Designing a minibinder for inosine 5'-monophosphate dehydrogenase

The target is inosine 5'-monophosphate dehydrogenase from Planctomycetaceae, an enzyme of guanine nucleotide synthesis. The sequence used here may represent just one domain.

Target sequence: MDKPILAKDIMVTKLITLTPEMDVLDAIGMLLNHRISGAPVLDADYRILGVFSEKCCMDVLIKASYEQLPSSQIFPFMDTQARCISEDTDMLTIAQIFLSTPTRRLPVVSEDRTLLGQISRRDLLQAGNKSLQFRTNIPQEKNLLYLSGIMNREESPIS

The binder has 64 residues and three helices.

Starting binder: NERIKRKLLFYKKYESLTEEQRREFFKLVREAYSKYDSDDSDSGGPLSEEFVEKLLEDFLKKIQ

The two are predicted to dock like this:
């Protein structure tokens, strides 16, 4: 009866995105200026290749300690292990992914891997909170019927 | 330390590519990313660092 809450219902669609050819210093500036920990990296068709994050920036610093930091693109530093989910992934599955992995964000993609949005743990919590508030404020008729059955049973002196 | 050596070699190989070769390599990475998801194991991310590094190594051999 209740409609499932899906990734497309939770996701944030106004995203800072990057390209693989973007200069690494410009990308770092983007993360710092927008106060975000990472951003999806997209090809020319808006399809996801990976995520460039603060963790990826540590590899940039490491390379810089061994070599001059020439004009470098972000592609070789990006994280290609980021898990993506479909827009039809339900909220319970999303929660299980966040519980079982250290991932901070989940890109949401279409069947052709076009980026549709992104879900953070905070986004999931906000959606879950709304769902919990709705259920606690509107009792279901079957719960009322069940409570009536319990009341009748308690009047019987049976253990 | 061993990861650092591996990554430094990877950066050098990537930097040796022309812009056109890089665009072709991006297509290969995207295709691998898509195939991993469709044949999915229950493991976490779709492409390991070592997988992408091997893919670039194979690509370089192909264009020689």
């Amino acid at each position: 009866m209740d409609k499932p809450i899906l990734a497309k219902d939770i996701m944030v669609t106004k995203l800072i995105t990057l390209t693989p050819e973007m200069d690494v210093l410009d990308a770092i500036g983007m993360l710092l200026n927008h106060r975000i920990s990472g951003a999806p990296v997209l090809d020319a068709d808006y399809r996801i290749l990976g995520v460039f994050s603060e963790k990826c920036c540590m590899d940039v610093l490491i390379k810089a300690s061994y070599e001059q930091l020439p004009s470098s693109q972000i592609f070789p530093f990006m994280d290609t292990q980021a898990r993506c989910i479909s827009e039809d992934t339900d909220m319970l599955t999303i929660a299980q992914i966040f519980l079982s992995t250290p991932t901070r964000r989940l890109p949401v993609v279409s069947e052709d891997r076009t980026l549709l949005g992104q879900i953070s743990r905070r986004d999931l919590l906000q959606a879950g909170n709304k769902s919990l508030q709705f259920r606690t404020n509107i009792p279901q008729e079957k719960n009322l019927l069940y409570l009536s059955g319990i009341m009748n049973r308690e009047e019987s002196p049976i253990s | 330390n061993e990861r650092i050596k591996r990554k430094l070699l990877f950066y050098k190989k990537y930097e040796s590519l022309t812009e056109e070769q890089r665009r072709e390599f991006f297509k290969l990475v995207r295709e691998a990313y898509s195939k991993y998801d469709s044949d999915d194991s229950d493991s976490g991310g779709p492409l390991s660092e070592e997988f992408v590094e091997k893919l670039l190594e194979d690509f370089l051999k192909k264009i020689q």

The site includes a helical face of the target bearing Asp59, Lys63, Phe75 and Pro76, with nearby strand and loop residues such as Arg47, Leu49 and Thr80. Every structure and outcome here comes from computation, not from an assay. Each candidate is compared with the baseline, the best design so far, and mutations are always in the binder.

1. This candidate has arginine in place of both Phe10 and Phe26, and glutamate in place of Ser48. Phe10 rests on the target's Pro76, Phe26 lies against its Pro20, Glu21 and Phe75, and Ser48 grazes its Thr80 and Gln81. Does predicted binding survive intact? No, it weakens greatly, and no reliable complex emerges. Charged groups probably suit these largely nonpolar contacts poorly, though no single mutation can be blamed.

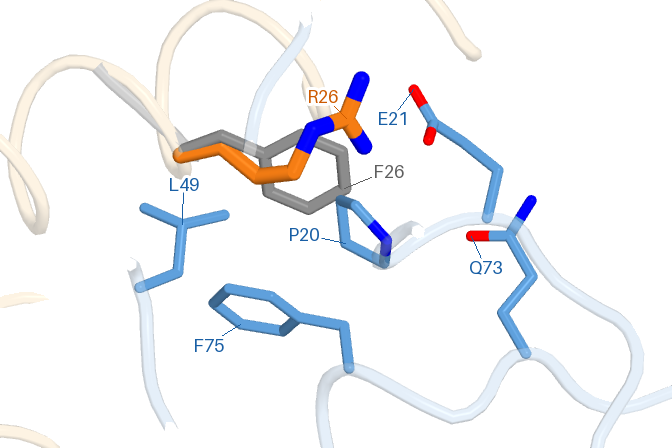
Arginine in place of Phe26, overlaid on the baseline pose near Pro20, Glu21 and Phe75, with the old side chain gray, the new one orange and target residues blue. These views use one predicted model apiece and draw its polar contacts as dashes; the text follows the consensus of the predictions, so the two can differ.

2. Aspartate goes in place of Phe26 and glutamate in place of Arg30, which forms a salt bridge with the target's Asp43 and lies along its Arg47 and Leu49. Is the candidate predicted to bind more tightly or more loosely? Far more loosely, with no dependable pose. One acid may be repelled by Asp43, while the other is a poor partner for the target's Phe75.

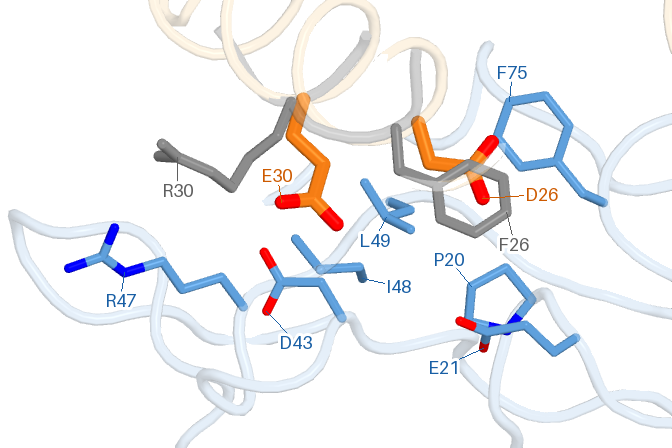
Glutamate in place of Arg30 and aspartate in place of Phe26, overlaid on the baseline pose near the target's Asp43, Arg47 and Phe75.

3. Here tryptophan stands in place of Arg30, the partner of the target's Asp43, and threonine in place of Val52, which touches its Thr80. Is predicted binding worse than the baseline's? Yes, far worse, and the binder cannot be placed with confidence. Tryptophan may be too bulky, or threonine too polar for the third helix.

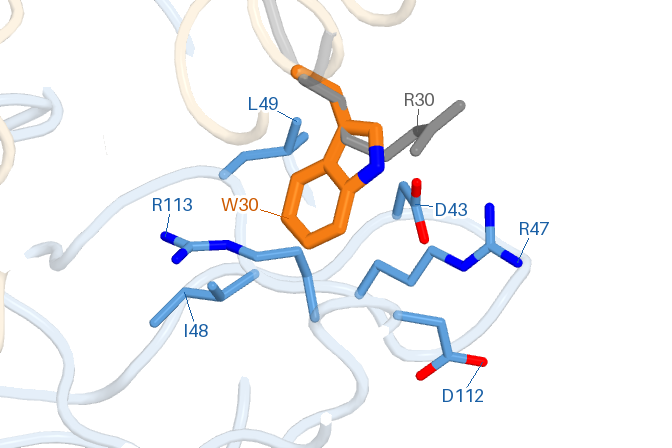
Tryptophan in place of Arg30, overlaid on the baseline pose near the target's Asp43, Arg47 and Leu49.

4. Serine goes in place of Gly45, a loop residue with no steady target contact, and histidine in place of Val52, beside the target's Thr80. Is this harmful or helpful to the modelled complex? Very harmful, leaving no trustworthy pose. Both replacements for Val52 are more polar, so this position may need a small nonpolar group, but neither is tested alone.

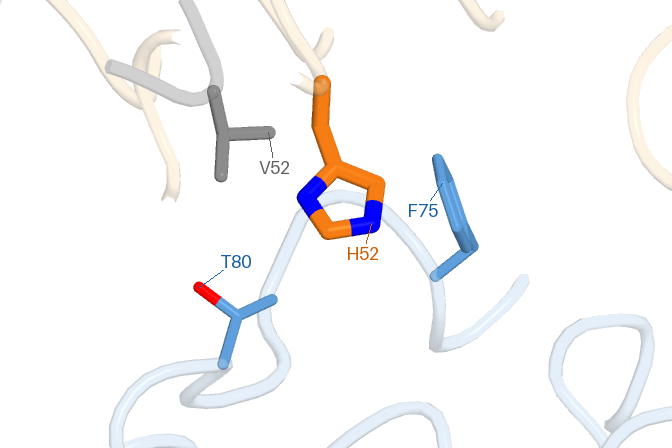
Histidine in place of Val52, near the target's Phe75 and Thr80.

5. Isoleucine goes in place of Tyr11, which sits against the target's Lys63, Pro76 and Phe77, and glutamine in place of Phe26, over its Pro20, Glu21 and Phe75. Does binding come through intact in the prediction? Yes, and it improves, making this the baseline. Ile11 keeps the tyrosine's partners, and Gln26 still meets Pro20 and Phe75. The binder's Lys7 now reaches the target's Asp59 and hydrogen-bonds to the Pro76 backbone, while its Glu15 bonds to the target's Ser72, although its Ile4 and Asp37 each lose some contact. Slimmer side chains may let the helices settle better, but the credit cannot be divided.

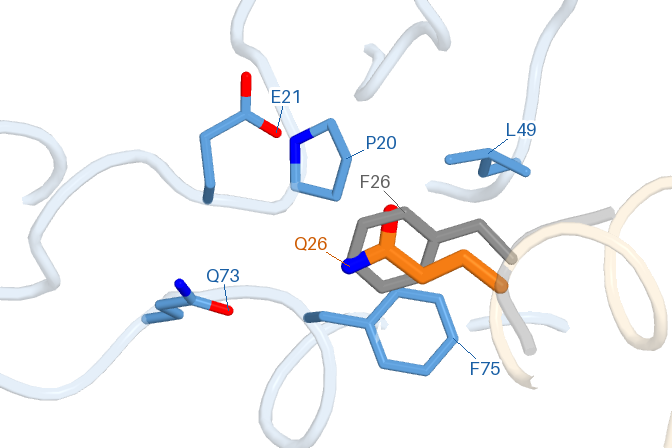
Glutamine in place of Phe26, near the target's Pro20, Glu21 and Phe75.

6. This candidate has glutamine in place of Arg22, which only brushes the target's Gln73, and glutamate in place of Arg30, still paired with its Asp43. Should we expect tighter or looser binding? Much looser. Gln22 remains marginal, but Glu30 puts a negative charge beside Asp43, and the binder's Glu19 loses a hydrogen bond to Gln73. Turning attraction into repulsion is the likeliest cause.

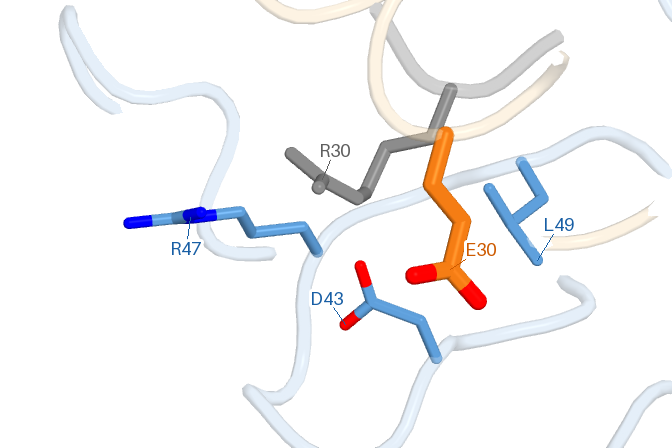
Glutamate in place of Arg30, near the target's Asp43, Arg47 and Leu49.

7. Leucine goes in place of Glu15, glutamate in place of Gln26 and arginine in place of Tyr33. Glu15 holds the target's Lys63 by a salt bridge and its Ser72 by a hydrogen bond, Gln26 covers its Pro20 and Phe75, and Tyr33 lies on its Ile48 and Leu49 while bonding to its Ala82 backbone. Is the candidate a worse binder in the model? Yes, by a wide margin, with no convincing complex. Losing a charge pair while adding charges at nonpolar contacts could explain it.

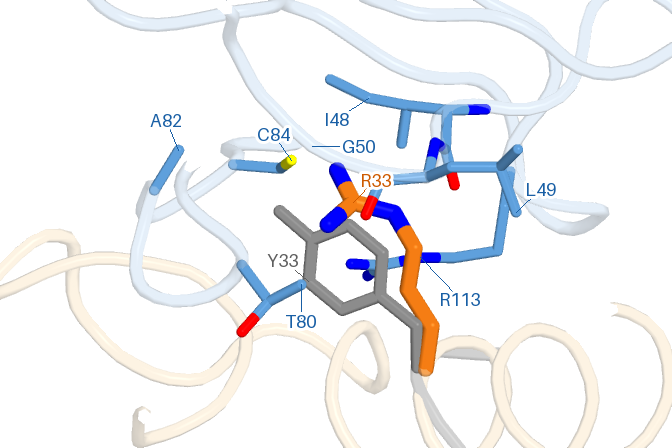
Arginine in place of Tyr33, overlaid on the baseline pose near the target's Ile48, Leu49 and Ala82.

8. Methionine stands in place of Glu15, the partner of the target's Lys63 and Ser72, and phenylalanine in place of Tyr36, whose backbone bonds to its Arg113. Do these mutations harm or help predicted binding? They harm it severely, and the pose becomes uncertain. Phenylalanine offers the same backbone as tyrosine, so suspicion falls more on the missing carboxylate of Glu15.

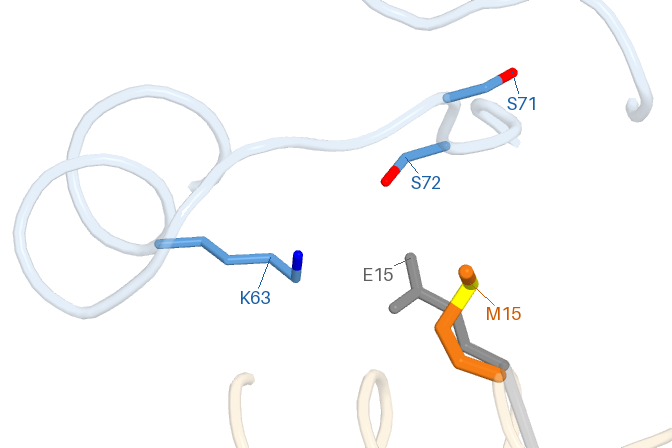
Methionine in place of Glu15, overlaid on the baseline pose near the target's Lys63 and Ser72.

9. Methionine goes in place of Ile4, which leans on the target's Ile62, and glutamine in place of Glu49, at the fringe of its Gln81. Is computed binding preserved? No, it weakens. Both new residues keep those contacts, but the binder's Arg3 and Lys7 let go of the target's Asp59, and its Leu8 leaves the target's Tyr66. The longer methionine may nudge the first helix out of position.

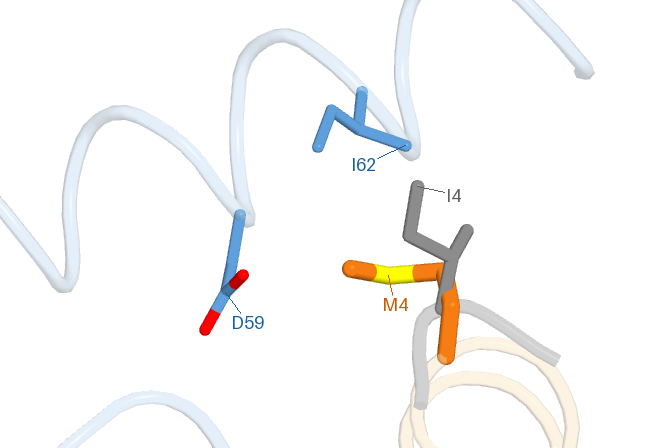
Methionine in place of Ile4, near the target's Asp59 and Ile62.

10. Glutamine goes in place of Tyr14, leucine in place of Glu15 and proline in place of Ser34. Tyr14 covers the target's Phe75 and Pro76 and bonds to its Gln73, Glu15 pairs with its Lys63, and Ser34 skims its Arg113. Is the predicted hold tighter or looser? Far looser, with no settled pose. Losing the ring, losing the salt bridge and putting proline in a helix are all plausible causes.

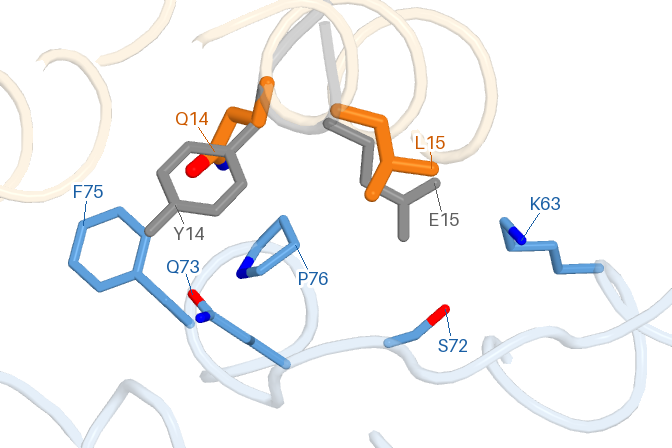
Glutamine in place of Tyr14 and leucine in place of Glu15, overlaid on the baseline pose near the target's Lys63, Phe75 and Pro76.

11. This candidate has tyrosine in place of Arg3, which forms a salt bridge with the target's Asp59, and serine in place of Pro46, which rests on its Gln81. Is it expected to bind worse than the baseline? Yes, much worse. Ser46 still meets Gln81, but Tyr3 hardly reaches Asp59. The binder's Lys7 takes over the salt bridge, so the contacts alone do not explain so large a drop.

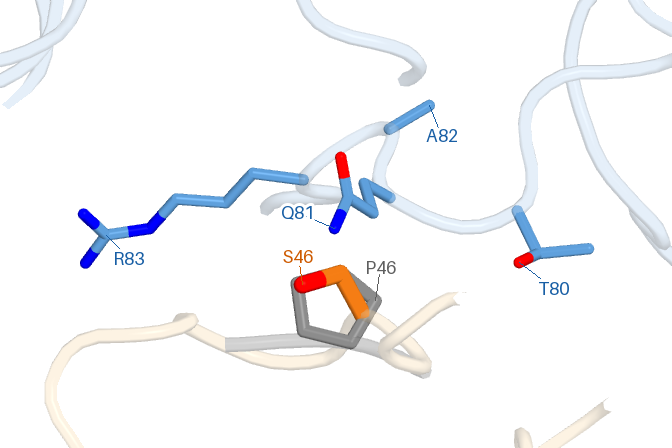
Serine in place of Pro46, near the target's Thr80, Gln81 and Arg83.

12. Leucine goes in place of each of Tyr14, Glu19 and Gln26. The first two hydrogen-bond to the target's Gln73, and Tyr14 and Gln26 both touch its Phe75. Does this harm or help the predicted complex? It does great harm, and no credible pose remains. Leucine side chains cannot make hydrogen bonds, and extra nonpolar surface apparently fails to compensate.

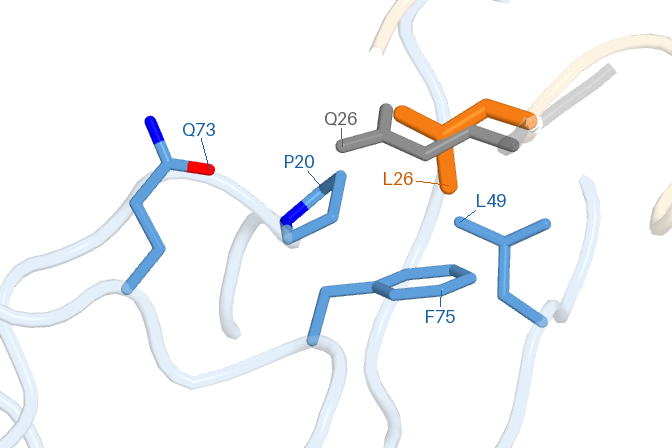
Leucine in place of Gln26, overlaid on the baseline pose near the target's Pro20, Gln73 and Phe75.

13. Leucine stands in place of Ile4, next to the target's Ile62, and lysine in place of Glu19, which bonds to its Gln73. Does modelled binding hold up? No, it weakens. Leu4 still touches Ile62, but Lys19 finds no steady partner. The binder's Leu8 leaves the target's Tyr66, as it does with methionine at position 4, hinting that isoleucine's shape matters alongside the lost bond.

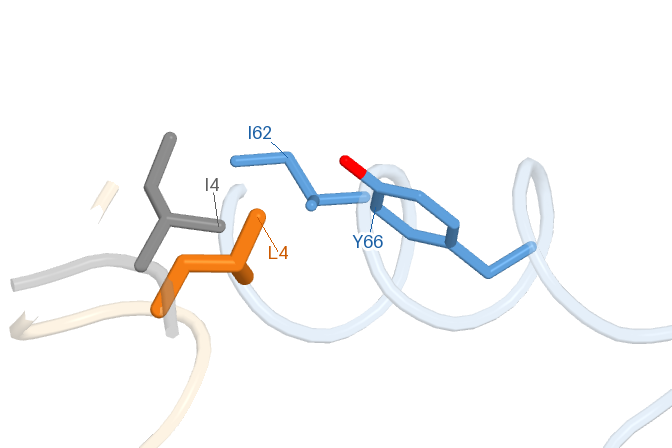
Leucine in place of Ile4, near the target's Ile62 and Tyr66.

14. Tyrosine goes in place of Arg30, which pairs with the target's Asp43 but also sits near its positively charged Arg47, and threonine in place of Pro46, on its Gln81. Does the prediction point to tighter or looser binding? Tighter, and this becomes the baseline. Tyr30 lies against the target's Arg47 and Arg113 and hydrogen-bonds to its Asp112 backbone, while Thr46 reaches Arg83 as well as Gln81. The binder's Tyr33 trades the target's Ile48 and Ala82 for bonds to the Leu49 and Thr80 backbones. A neutral ring probably suits the arginines, and its hydroxyl offers a bond that the earlier tryptophan may not manage, though Thr46 could share the credit.

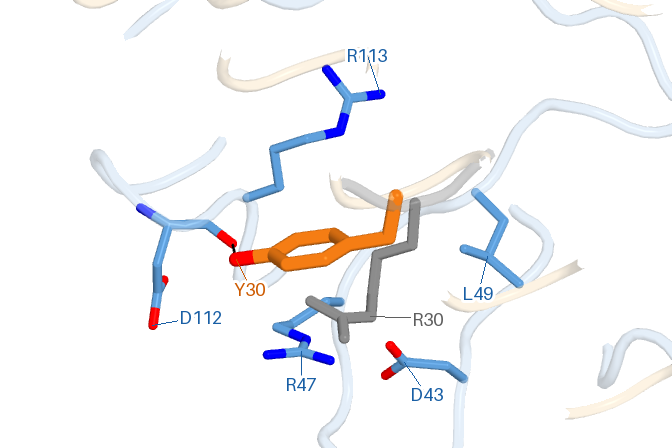
Tyrosine in place of Arg30, near the target's Arg47, Asp112 and Arg113.

15. Lysine goes in place of Ser34, proline in place of Gly44 and alanine in place of Gly45. Ser34 now has no steady target contact, both glycines graze the target's Arg113, and Gly44 also brushes its Cys84. Is predicted binding worse? No, it is better, and the baseline takes all three mutations. Lys34 hydrogen-bonds to the target's Glu111 backbone, Pro44 nestles against its Cys84, Ile85 and Val109, and the Ala45 backbone bonds to its Arg113. Replacing the glycines may stiffen the loop as well as cover a nonpolar patch, although the effects are not separated.

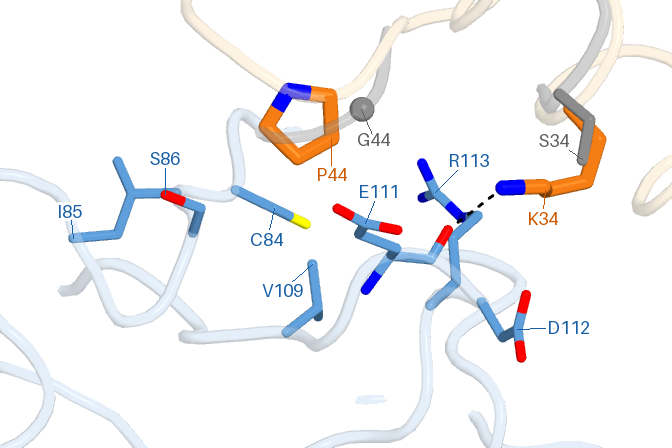
Proline in place of Gly44 and lysine in place of Ser34, near the target's Cys84, Ile85, Val109 and Glu111.

16. Glutamate goes in place of Ser43, which lightly touches the target's Arg83 and Cys84, and arginine in place of Lys62, which has no steady target contact. Is this harmful or helpful in the model? Neither, it is roughly neutral, and the baseline stays. Glu43 forms a salt bridge with Arg83, the binder's Tyr30 gains contact with the target's Asp112, and Arg62 finds no lasting partner. A salt bridge at the edge of a site may add little, since water competes for both charges.

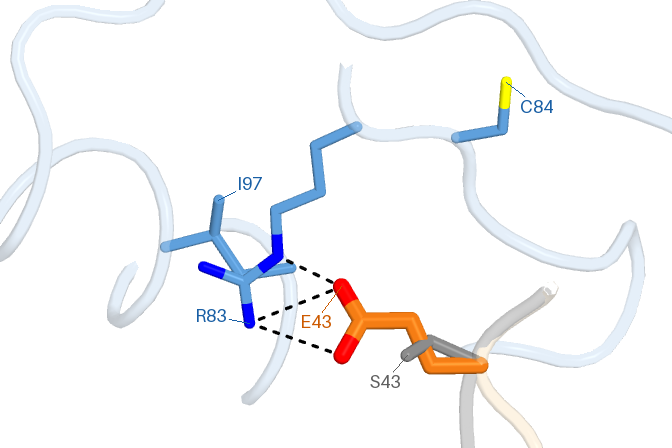
Glutamate in place of Ser43, near the target's Arg83 and Cys84.

The best design overall is candidate 15, which carries Ile11, Gln26, Tyr30, Lys34, Pro44, Ala45 and Thr46. It is predicted to bind far better than the starting design, with a confidently modelled interface.

Final binder: NERIKRKLLFIKKYESLTEEQRREFQKLVYEAYKKYDSDDSDSPATLSEEFVEKLLEDFLKKIQ

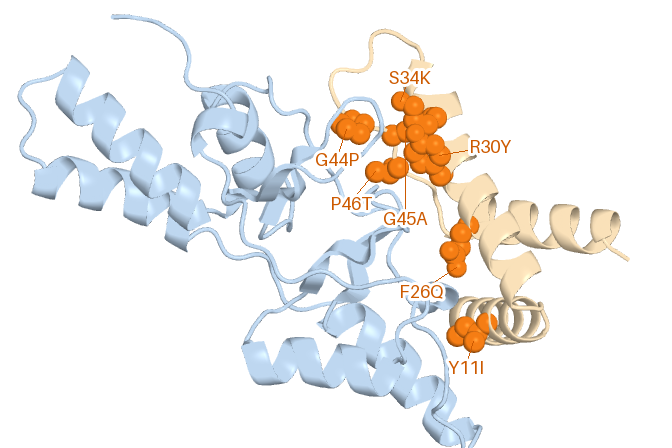
The whole final complex, with the target pale blue, the binder pale orange and side chains that differ from the start shown as orange spheres.

What does this target want? Since the mutations come in groups, the lessons for single positions are inferences. On the binder's first helix, the predictions favor arginine at 3 and glutamate at 15, opposite the target's Asp59 and Lys63. Between them go isoleucines at 4 and 11, and aromatic rings at 10 and 14 over the target's Pro76 and Phe75.

On the second helix, they favor glutamate at 19 for the target's Gln73, neutral glutamine at 26 beside its Phe75, and tyrosines at 30 and 33 that combine packing with hydrogen bonds to its backbone. Lysine at 34 adds another such bond. In the following loop, proline at 44 fits the target's Cys84, Ile85 and Val109, followed by alanine and threonine, while valine at 52 suits its Thr80.

The predictions argue against a charge at binder position 26, an acid at 30 facing the target's Asp43, polar residues at 52, and nonpolar replacements for Tyr14 or Glu15 that give up their hydrogen bonds or charge pairing.